# Mutating a nanobody against the toxin CcdB

The target is the toxin CcdB from Sphingomonadaceae: MARFDVIKTKSDALVVDCQSEFLEYLQTRFVIPLLPPDLEPKIAERLNPVFLIEGQNYVLYPQFSASIAVRELGPPVASLANQHSRIIDALDMLVSGF

The starting nanobody, numbered sequentially along its chain: QVQLVEYGGGSVQAGGYLRLSCVASGSTSGIRIMGWYRQAPGKERELVASISKDGGTNYADSVKGRFTISRDNAKNTVYLQMNSLKPEDTAVYYCAAFSTGGGYGFYWGQGTQVTVSS

In silico complex, binder last:
């Protein structure tokens, strides 16, 4: 399991694993959900960026982030490692407000 | 854990109306979004309408002006008022919820059949 992997949880949620490699020994992972478009209004483009995952668009919602148990995570279905800066910028906006 | 049960499906003539309800139970305090999806035979499941915890709503273009989603927070219930029904609205309608609490994820009801005959 690698940082910025896209993973489906046991409860059918699509999430991005954002946990640092330095903390891989923890029994939990910090995840941000990827929701279908139009299910929830976007607040801002920087906070809620859109990603293409296996031909479908999903919106990232850092405001619904959670720490979930590793056992709730399935195998990776995709990776957003090559777009990590967009994910980090969204988290930075949530934390700092800018 | 969240359980969702749909009510109100059935058969109606074109131009008619139905009201669906979805009752949520279990760990409901974490529910952020509830909504209705539908799936016609041979088609993929599609979003019909959604409502957020703060009351914001969204609708598929094909149902705007005809369907209204609403909720009763005291009863943990979401409603879909379906007016001016068309044969194209025939599908199994599923209630869905996204929760950040008590079981992080999406939860689905078993579905209720809506049939609109011409």

All structures and effects on binding described here come from computer predictions, not from measurements.

Mutant 1. Problem: What does Phe98Tyr/Tyr104Arg/Gly105Phe/Tyr107Lys do in the nanobody's CDR3 loop? Solution: It is predicted to weaken binding greatly, so the starting sequence remains the working design. Originally, Phe98 rests on target Pro33, Leu35 and Phe64, while Tyr104 covers target Val31, Pro33, Ala66 and Ile68. The mutant cannot be placed reliably, but a charged arginine seems ill suited to that nonpolar patch.

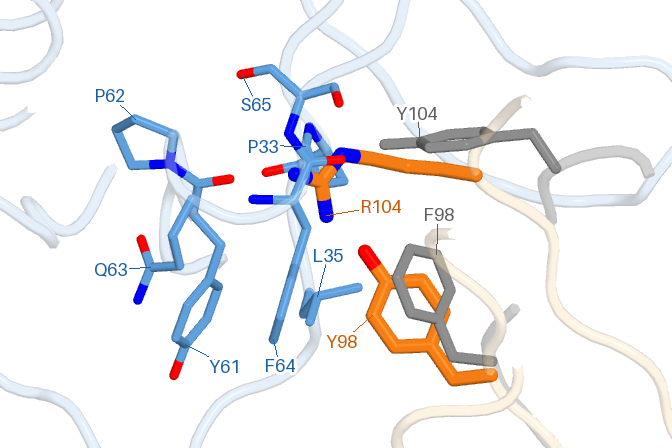
Tyr104Arg and Phe98Tyr are overlaid on the earlier pose near target Pro33, Leu35 and Phe64, with old side chains gray, new ones orange and target residues blue. Dashes in these pictures mark polar contacts in a single prediction; the text goes by what most predictions agree on, which may be fewer bonds.

Mutant 2. Problem: How does Ile33Asn/Ser50Leu, in CDR1 and CDR2, fare? Solution: Predicted binding falls sharply, and the pair is dropped. Ile33 lies against target Leu39 and Glu40, and Ser50 hydrogen-bonds to the Leu39 backbone. No dependable pose emerges, though asparagine offers less nonpolar surface and a leucine side chain cannot make serine's bond.

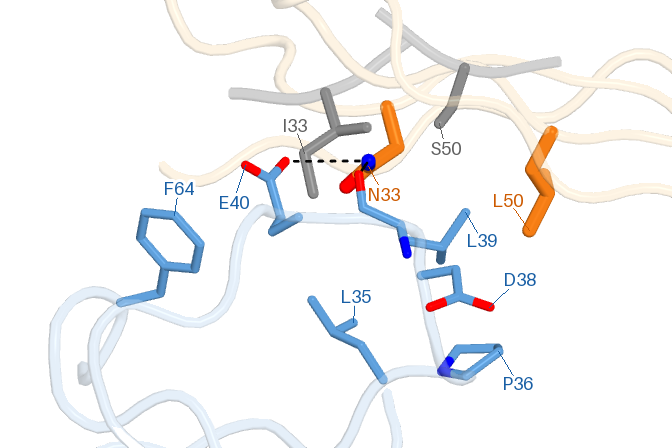
Ile33Asn/Ser50Leu is shown beside target Leu39 and Glu40.

Mutant 3. Problem: What follows from Asn58Lys/Tyr104Ser, in CDR2 and CDR3? Solution: Binding is expected to be far weaker, and neither mutation is kept. Asn58 normally hydrogen-bonds to the backbone of target Asp38. The new contacts are uncertain, but lysine may forfeit that bond, and serine is probably too small to cover the patch beneath Tyr104.

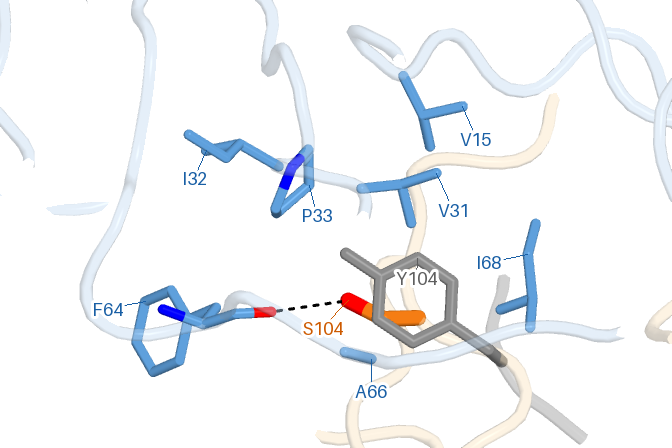
Tyr104Ser appears among target Val31, Pro33, Ala66 and Ile68.

Mutant 4. Problem: What does Ser52Asn/Tyr104Phe do in the same loops? Solution: It is predicted to strengthen binding and becomes the working design. Ser52 only grazes target Glu40, whereas the longer Asn52 hydrogen-bonds to it. Phe104 gives up tyrosine's bond to the target Phe64 backbone, but keeps the nonpolar contacts and adds target Ala13 and Val15. A ring without a hydroxyl plausibly settles better there, although either mutation could supply the gain.

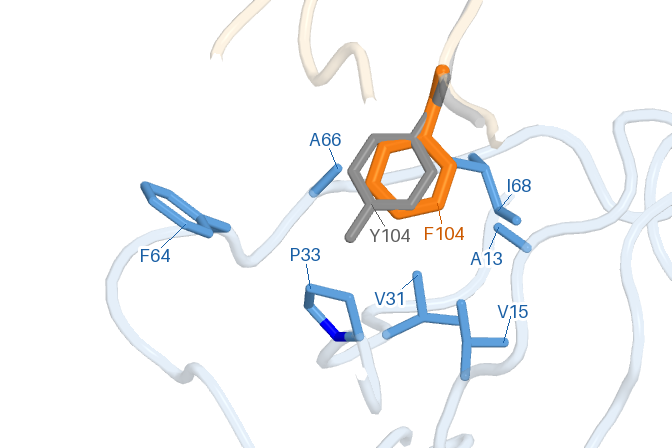
Tyr104Phe is drawn with target Ala13, Val15, Val31 and Phe64.

Mutant 5. Problem: What is the effect of Ile33Val/Phe98Leu, in CDR1 and CDR3? Solution: Modelled binding weakens greatly, so the working design stands. Both side chains stay nonpolar but shrink, and may no longer fill the space against target Leu39, Pro33 and Leu35. Without a trustworthy pose, that remains an inference.

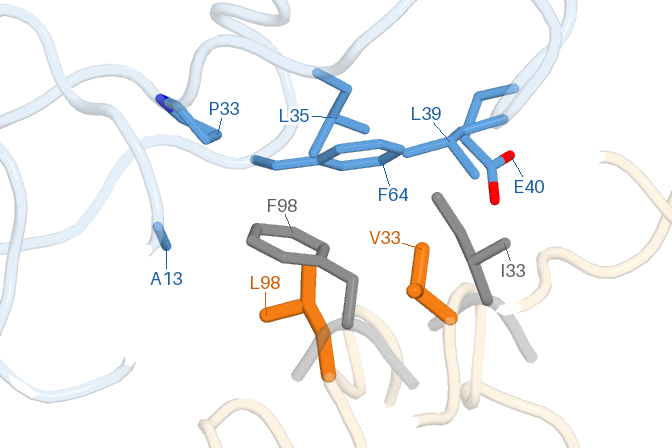
Phe98Leu and Ile33Val are shown near target Pro33, Leu35 and Leu39.

Mutant 6. Problem: How does CDR3 respond to Gly105Arg/Phe106Ile? Solution: A large loss of binding is predicted, and the mutant is discarded. Gly105 skims target Ser11 and Ala13. Phe106 pairs its backbone with that of target Ser11 and leans on Asp12, Leu35 and Leu39. The mutant's placement is unresolved, but arginine may crowd the loop, and branched isoleucine may substitute poorly for a flat ring.

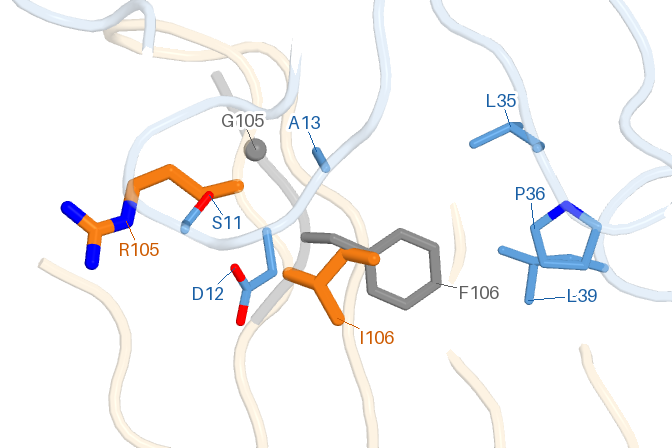
Gly105Arg/Phe106Ile appears beside target Ser11, Asp12 and Leu35.

Mutant 7. Problem: What comes of Asn52Gly/Phe98Arg, in CDR2 and CDR3? Solution: This pair is predicted to weaken binding severely and is set aside. No convincing complex is obtained. Glycine removes the side chain that bonds to target Glu40, and arginine would presumably bring a charge against nonpolar target Pro33, Leu35 and Phe64.

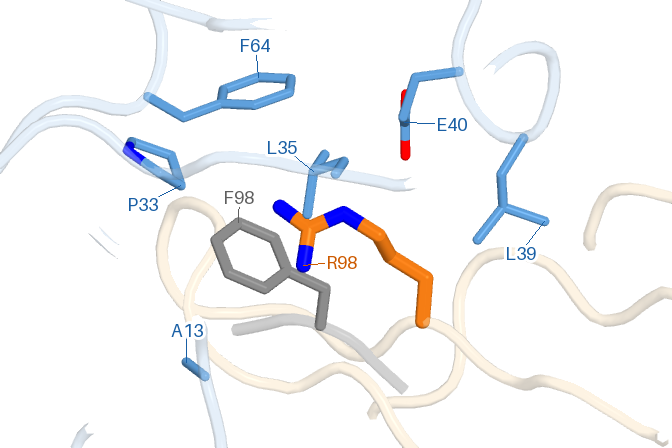
Phe98Arg is drawn with target Pro33, Leu35 and Phe64.

Mutant 8. Problem: What happens with Phe104Trp/Phe106Tyr in CDR3? Solution: Computed binding is much weaker, and both phenylalanines stay. Trp104 still covers most of the nonpolar patch and bonds to the target Phe64 backbone, but loses Ala13. Tyr106 leaves target Asp12, Leu35 and Leu39 to lie against Ser11 and Ala13. Binder Ser50 and Asn52 also lose their hydrogen bonds, suggesting that the larger rings together unsettle the wider interface.

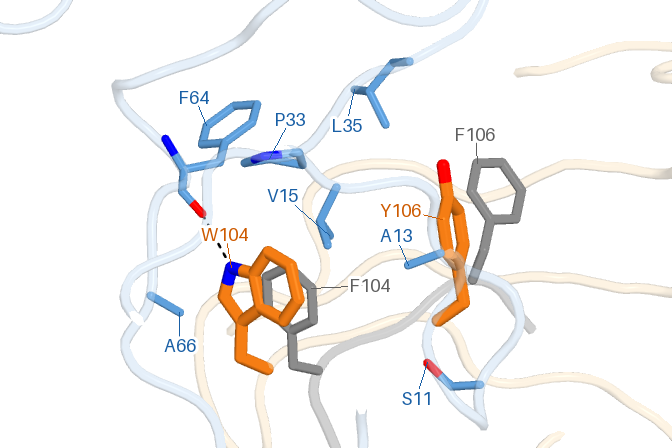
Phe104Trp/Phe106Tyr is shown among target Ser11, Ala13, Pro33 and Phe64.

Mutant 9. Problem: How does Ser50Leu/Tyr107Ser, in CDR2 and CDR3, compare? Solution: It is rejected, with far weaker predicted binding. Leu50 touches target Pro36 and Leu39 but lacks serine's bond to the Leu39 backbone, and Ser107 loses tyrosine's contact with target Ser11. Framework Leu47 also parts from target Asp38 and Leu39. New contacts, including a salt bridge from binder Arg32 to target Glu40, apparently do not compensate.

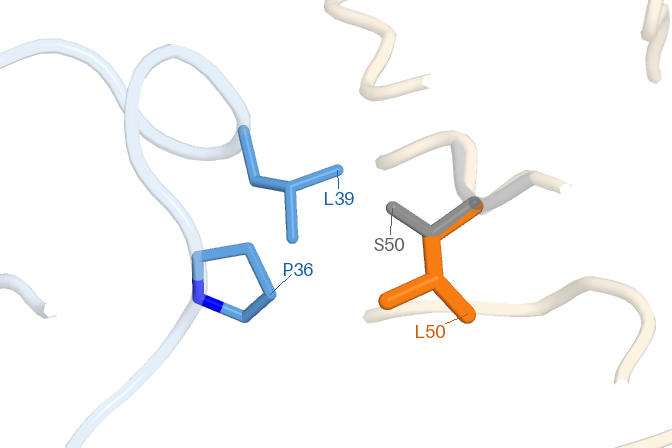
Ser50Leu appears by target Pro36 and Leu39, with the old binder overlaid on the new pose.

Mutant 10. Problem: What does Arg32Gln/Tyr107His do in CDR1 and CDR3? Solution: Binding is predicted to strengthen, and both mutations join the working design. Gln32 rests on target Phe64 as arginine does, while His107 touches target Ser11 more lightly than tyrosine. The binder's Phe104 backbone gains hydrogen bonds to target Thr9 and Glu72, although framework Trp108 loses its bond to target Asp12. CDR3 may be better seated, but the mutated residues' own contacts do not explain the gain.

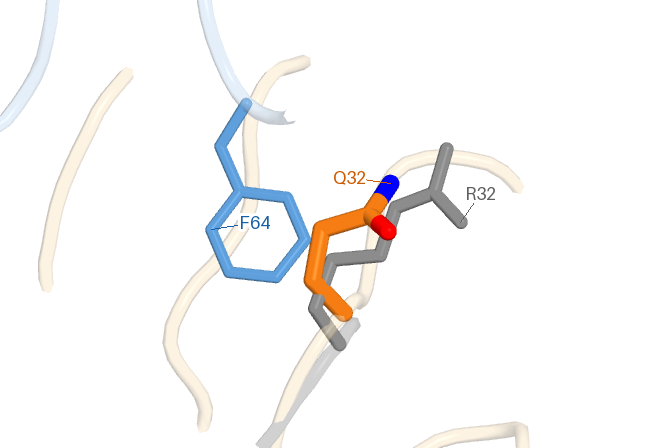
Arg32Gln is drawn next to target Phe64.

Mutant 11. Problem: What results from Gln32Val/Gly102Pro/Phe106Tyr/His107Tyr, again in CDR1 and CDR3? Solution: The set is predicted to strengthen binding and is carried forward. Val32 keeps the contact with target Phe64, and Tyr107 hydrogen-bonds to target Ser11. Tyr106 retains the backbone pairing with Ser11 while trading target Leu35 for Asp12. Pro102 brushes target Glu72 and may stiffen the loop, where neighbouring Gly103 gains a backbone bond to Glu72. No single mutation can be credited, but Tyr106, also present in mutant 8, is evidently tolerated in this setting.

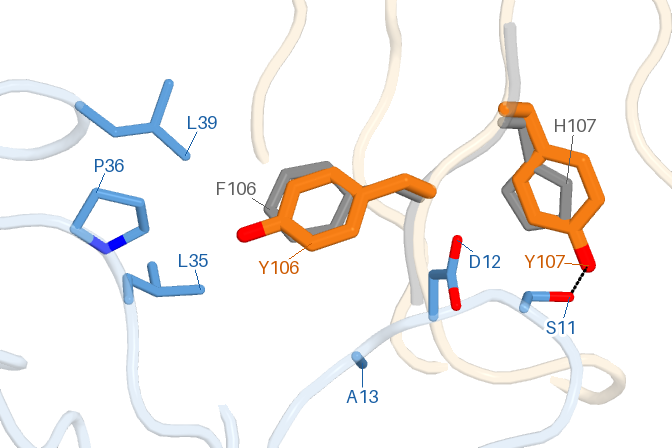
Phe106Tyr and His107Tyr are shown with target Ser11, Asp12, Ala13 and Leu39.

Mutant 12. Problem: How does Asn52Val/Asn58His/Phe104Leu/Gly105Asp, across CDR2 and CDR3, fare? Solution: Predicted binding drops steeply, leaving the working design unchanged. The pose is too uncertain to interpret. Valine cannot reproduce asparagine's bond to target Glu40, and histidine may miss the target Asp38 backbone. Leucine may underfill the nonpolar patch, with aspartate adding a charge beside it.

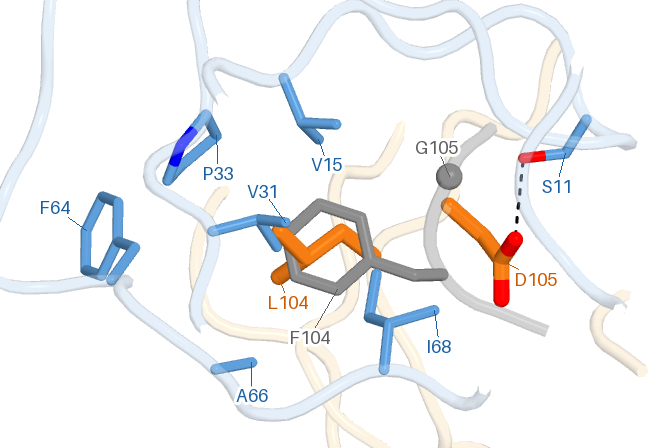
Phe104Leu and Gly105Asp appear near target Ser11, Val15, Val31 and Pro33.

Mutant 13. Problem: What about Val32Asn/Asn52Ser/Pro102Gln/Phe104Tyr, spanning all three loops? Solution: It is expected to weaken binding greatly and is not adopted. Asn32 and Ser52 only graze target Phe64 and Glu40, respectively, and Gln102 finds no lasting partner. Tyr104 bonds to the target Phe64 backbone again but loses Ala13, Val15 and Val31, along with the backbone bonds to Thr9 and Glu72. Satisfying the hydroxyl may draw the ring away from part of its patch.

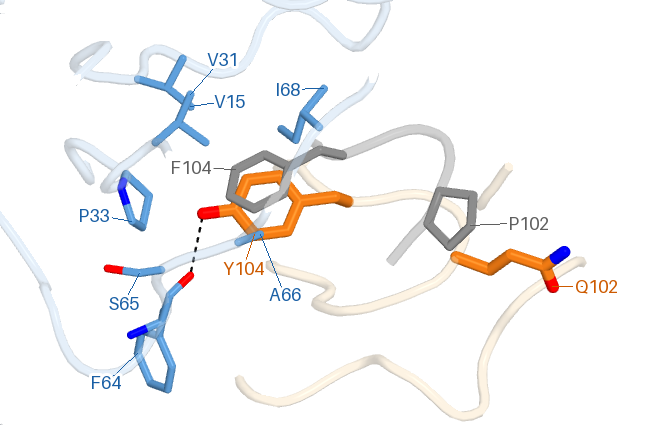
Phe104Tyr and Pro102Gln are drawn with target Val15, Val31, Pro33 and Phe64.

Mutant 14. Problem: What does Val32Asn/Ile33Leu/Asn52Thr/Gly105Pro do across the three loops? Solution: Modelled binding is far weaker, so none of these is retained. In the working design, Val32 and Ile33 both meet target Phe64, and Asn52 bonds to target Glu40. Altered shape and polarity could disturb these contacts, and proline could distort CDR3 near target Ser11, but there is no reliable pose to tell.

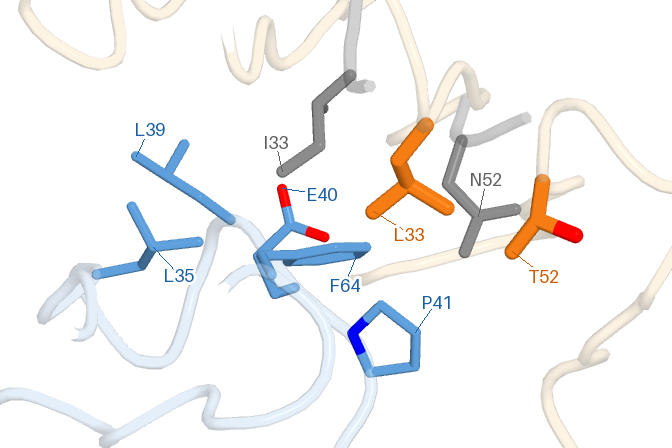
Ile33Leu and Asn52Thr are shown beside target Leu39, Glu40 and Phe64.

Mutant 15. Problem: What follows from Thr100Leu/Tyr106Val in CDR3? Solution: The prediction is a large loss of binding, and the working design stays. Leu100 preserves threonine's contact with target Phe64. Val106, however, touches target Pro36 instead of Asp12, Ala13 and Leu39, and the backbone pairing with Ser11 disappears. Framework Tyr37 gains contacts while binder Asn52 loses its bond to target Glu40, so a ring at 106 may help keep the interface aligned.

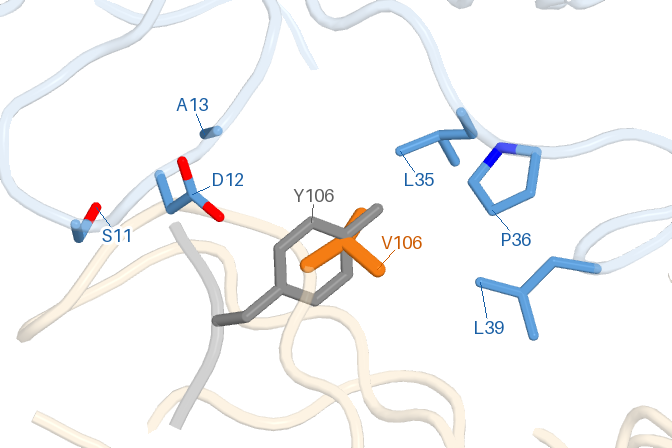
Tyr106Val appears with target Ser11, Asp12, Pro36 and Leu39.

Mutant 16. Problem: How does Asn52Lys/Gly103Ile, in CDR2 and CDR3, compare? Solution: It is predicted to weaken binding sharply and is dropped. The nanobody shifts, and Lys52 forms a salt bridge with target Asp38 in place of the bond to Glu40. Ile103 loses glycine's backbone bond to target Glu72, and binder Ile33 leaves target Leu39, Glu40 and Phe64. The new charge pair seems a poor exchange for the original fit.

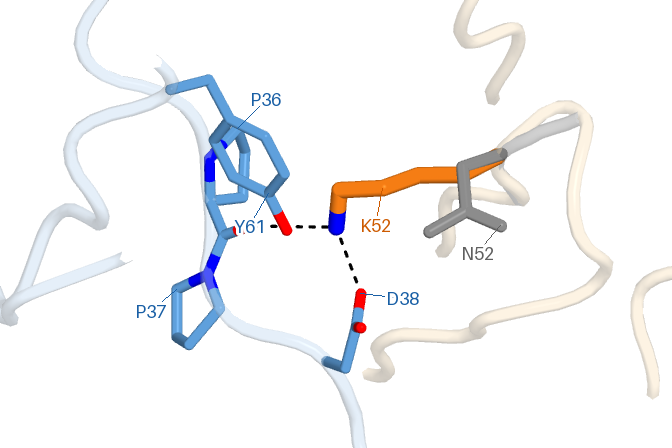
Asn52Lys is drawn near target Pro36, Asp38 and Tyr61, with the old binder overlaid on the new pose.

The best design overall is mutant 11, predicted to bind far more strongly than the start. It carries Arg32Val/Ser52Asn/Gly102Pro/Tyr104Phe/Phe106Tyr, with position 107 back at its original tyrosine.

Its sequence is: QVQLVEYGGGSVQAGGYLRLSCVASGSTSGIVIMGWYRQAPGKERELVASINKDGGTNYADSVKGRFTISRDNAKNTVYLQMNSLKPEDTAVYYCAAFSTGPGFGYYWGQGTQVTVSS

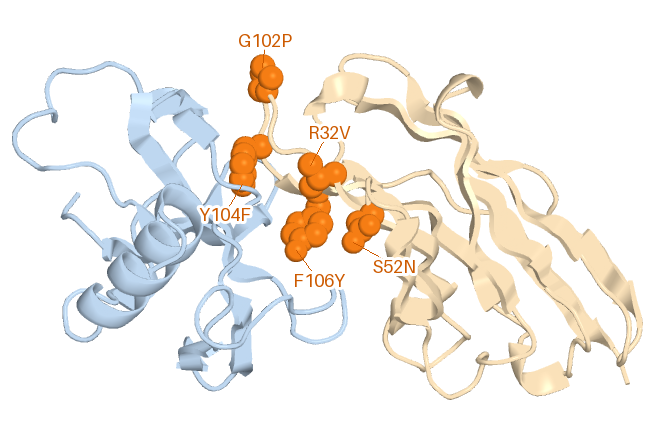
The whole final complex shows the target in pale blue and the binder in pale orange, with side chains that differ from the start as orange spheres.

For this target, the predictions favor an aromatic CDR3 core. Phenylalanine at 104 covers the nonpolar patch around target Val15, Val31, Pro33 and Ile68, and phenylalanine at 98 meets target Pro33 and Leu35. Phenylalanine or tyrosine suits 106, whose backbone pairs with target Ser11. Glycines at 103 and 105 probably let the loop lie close, while positions 32 and 107 accept some variety.

Along target Asp38, Leu39 and Glu40, the predictions favor nonpolar packing from binder Ile33 and Leu47, with short polar side chains at Ser50, Asn52 and Asn58 supplying hydrogen bonds. They disfavor charged or smaller residues at 98 and 104, tryptophan at 104, branched aliphatic residues at 106, leucine at 50, and replacement of Ile33, Gly103 or Gly105. Because every mutant combines mutations, each of these preferences is an inference.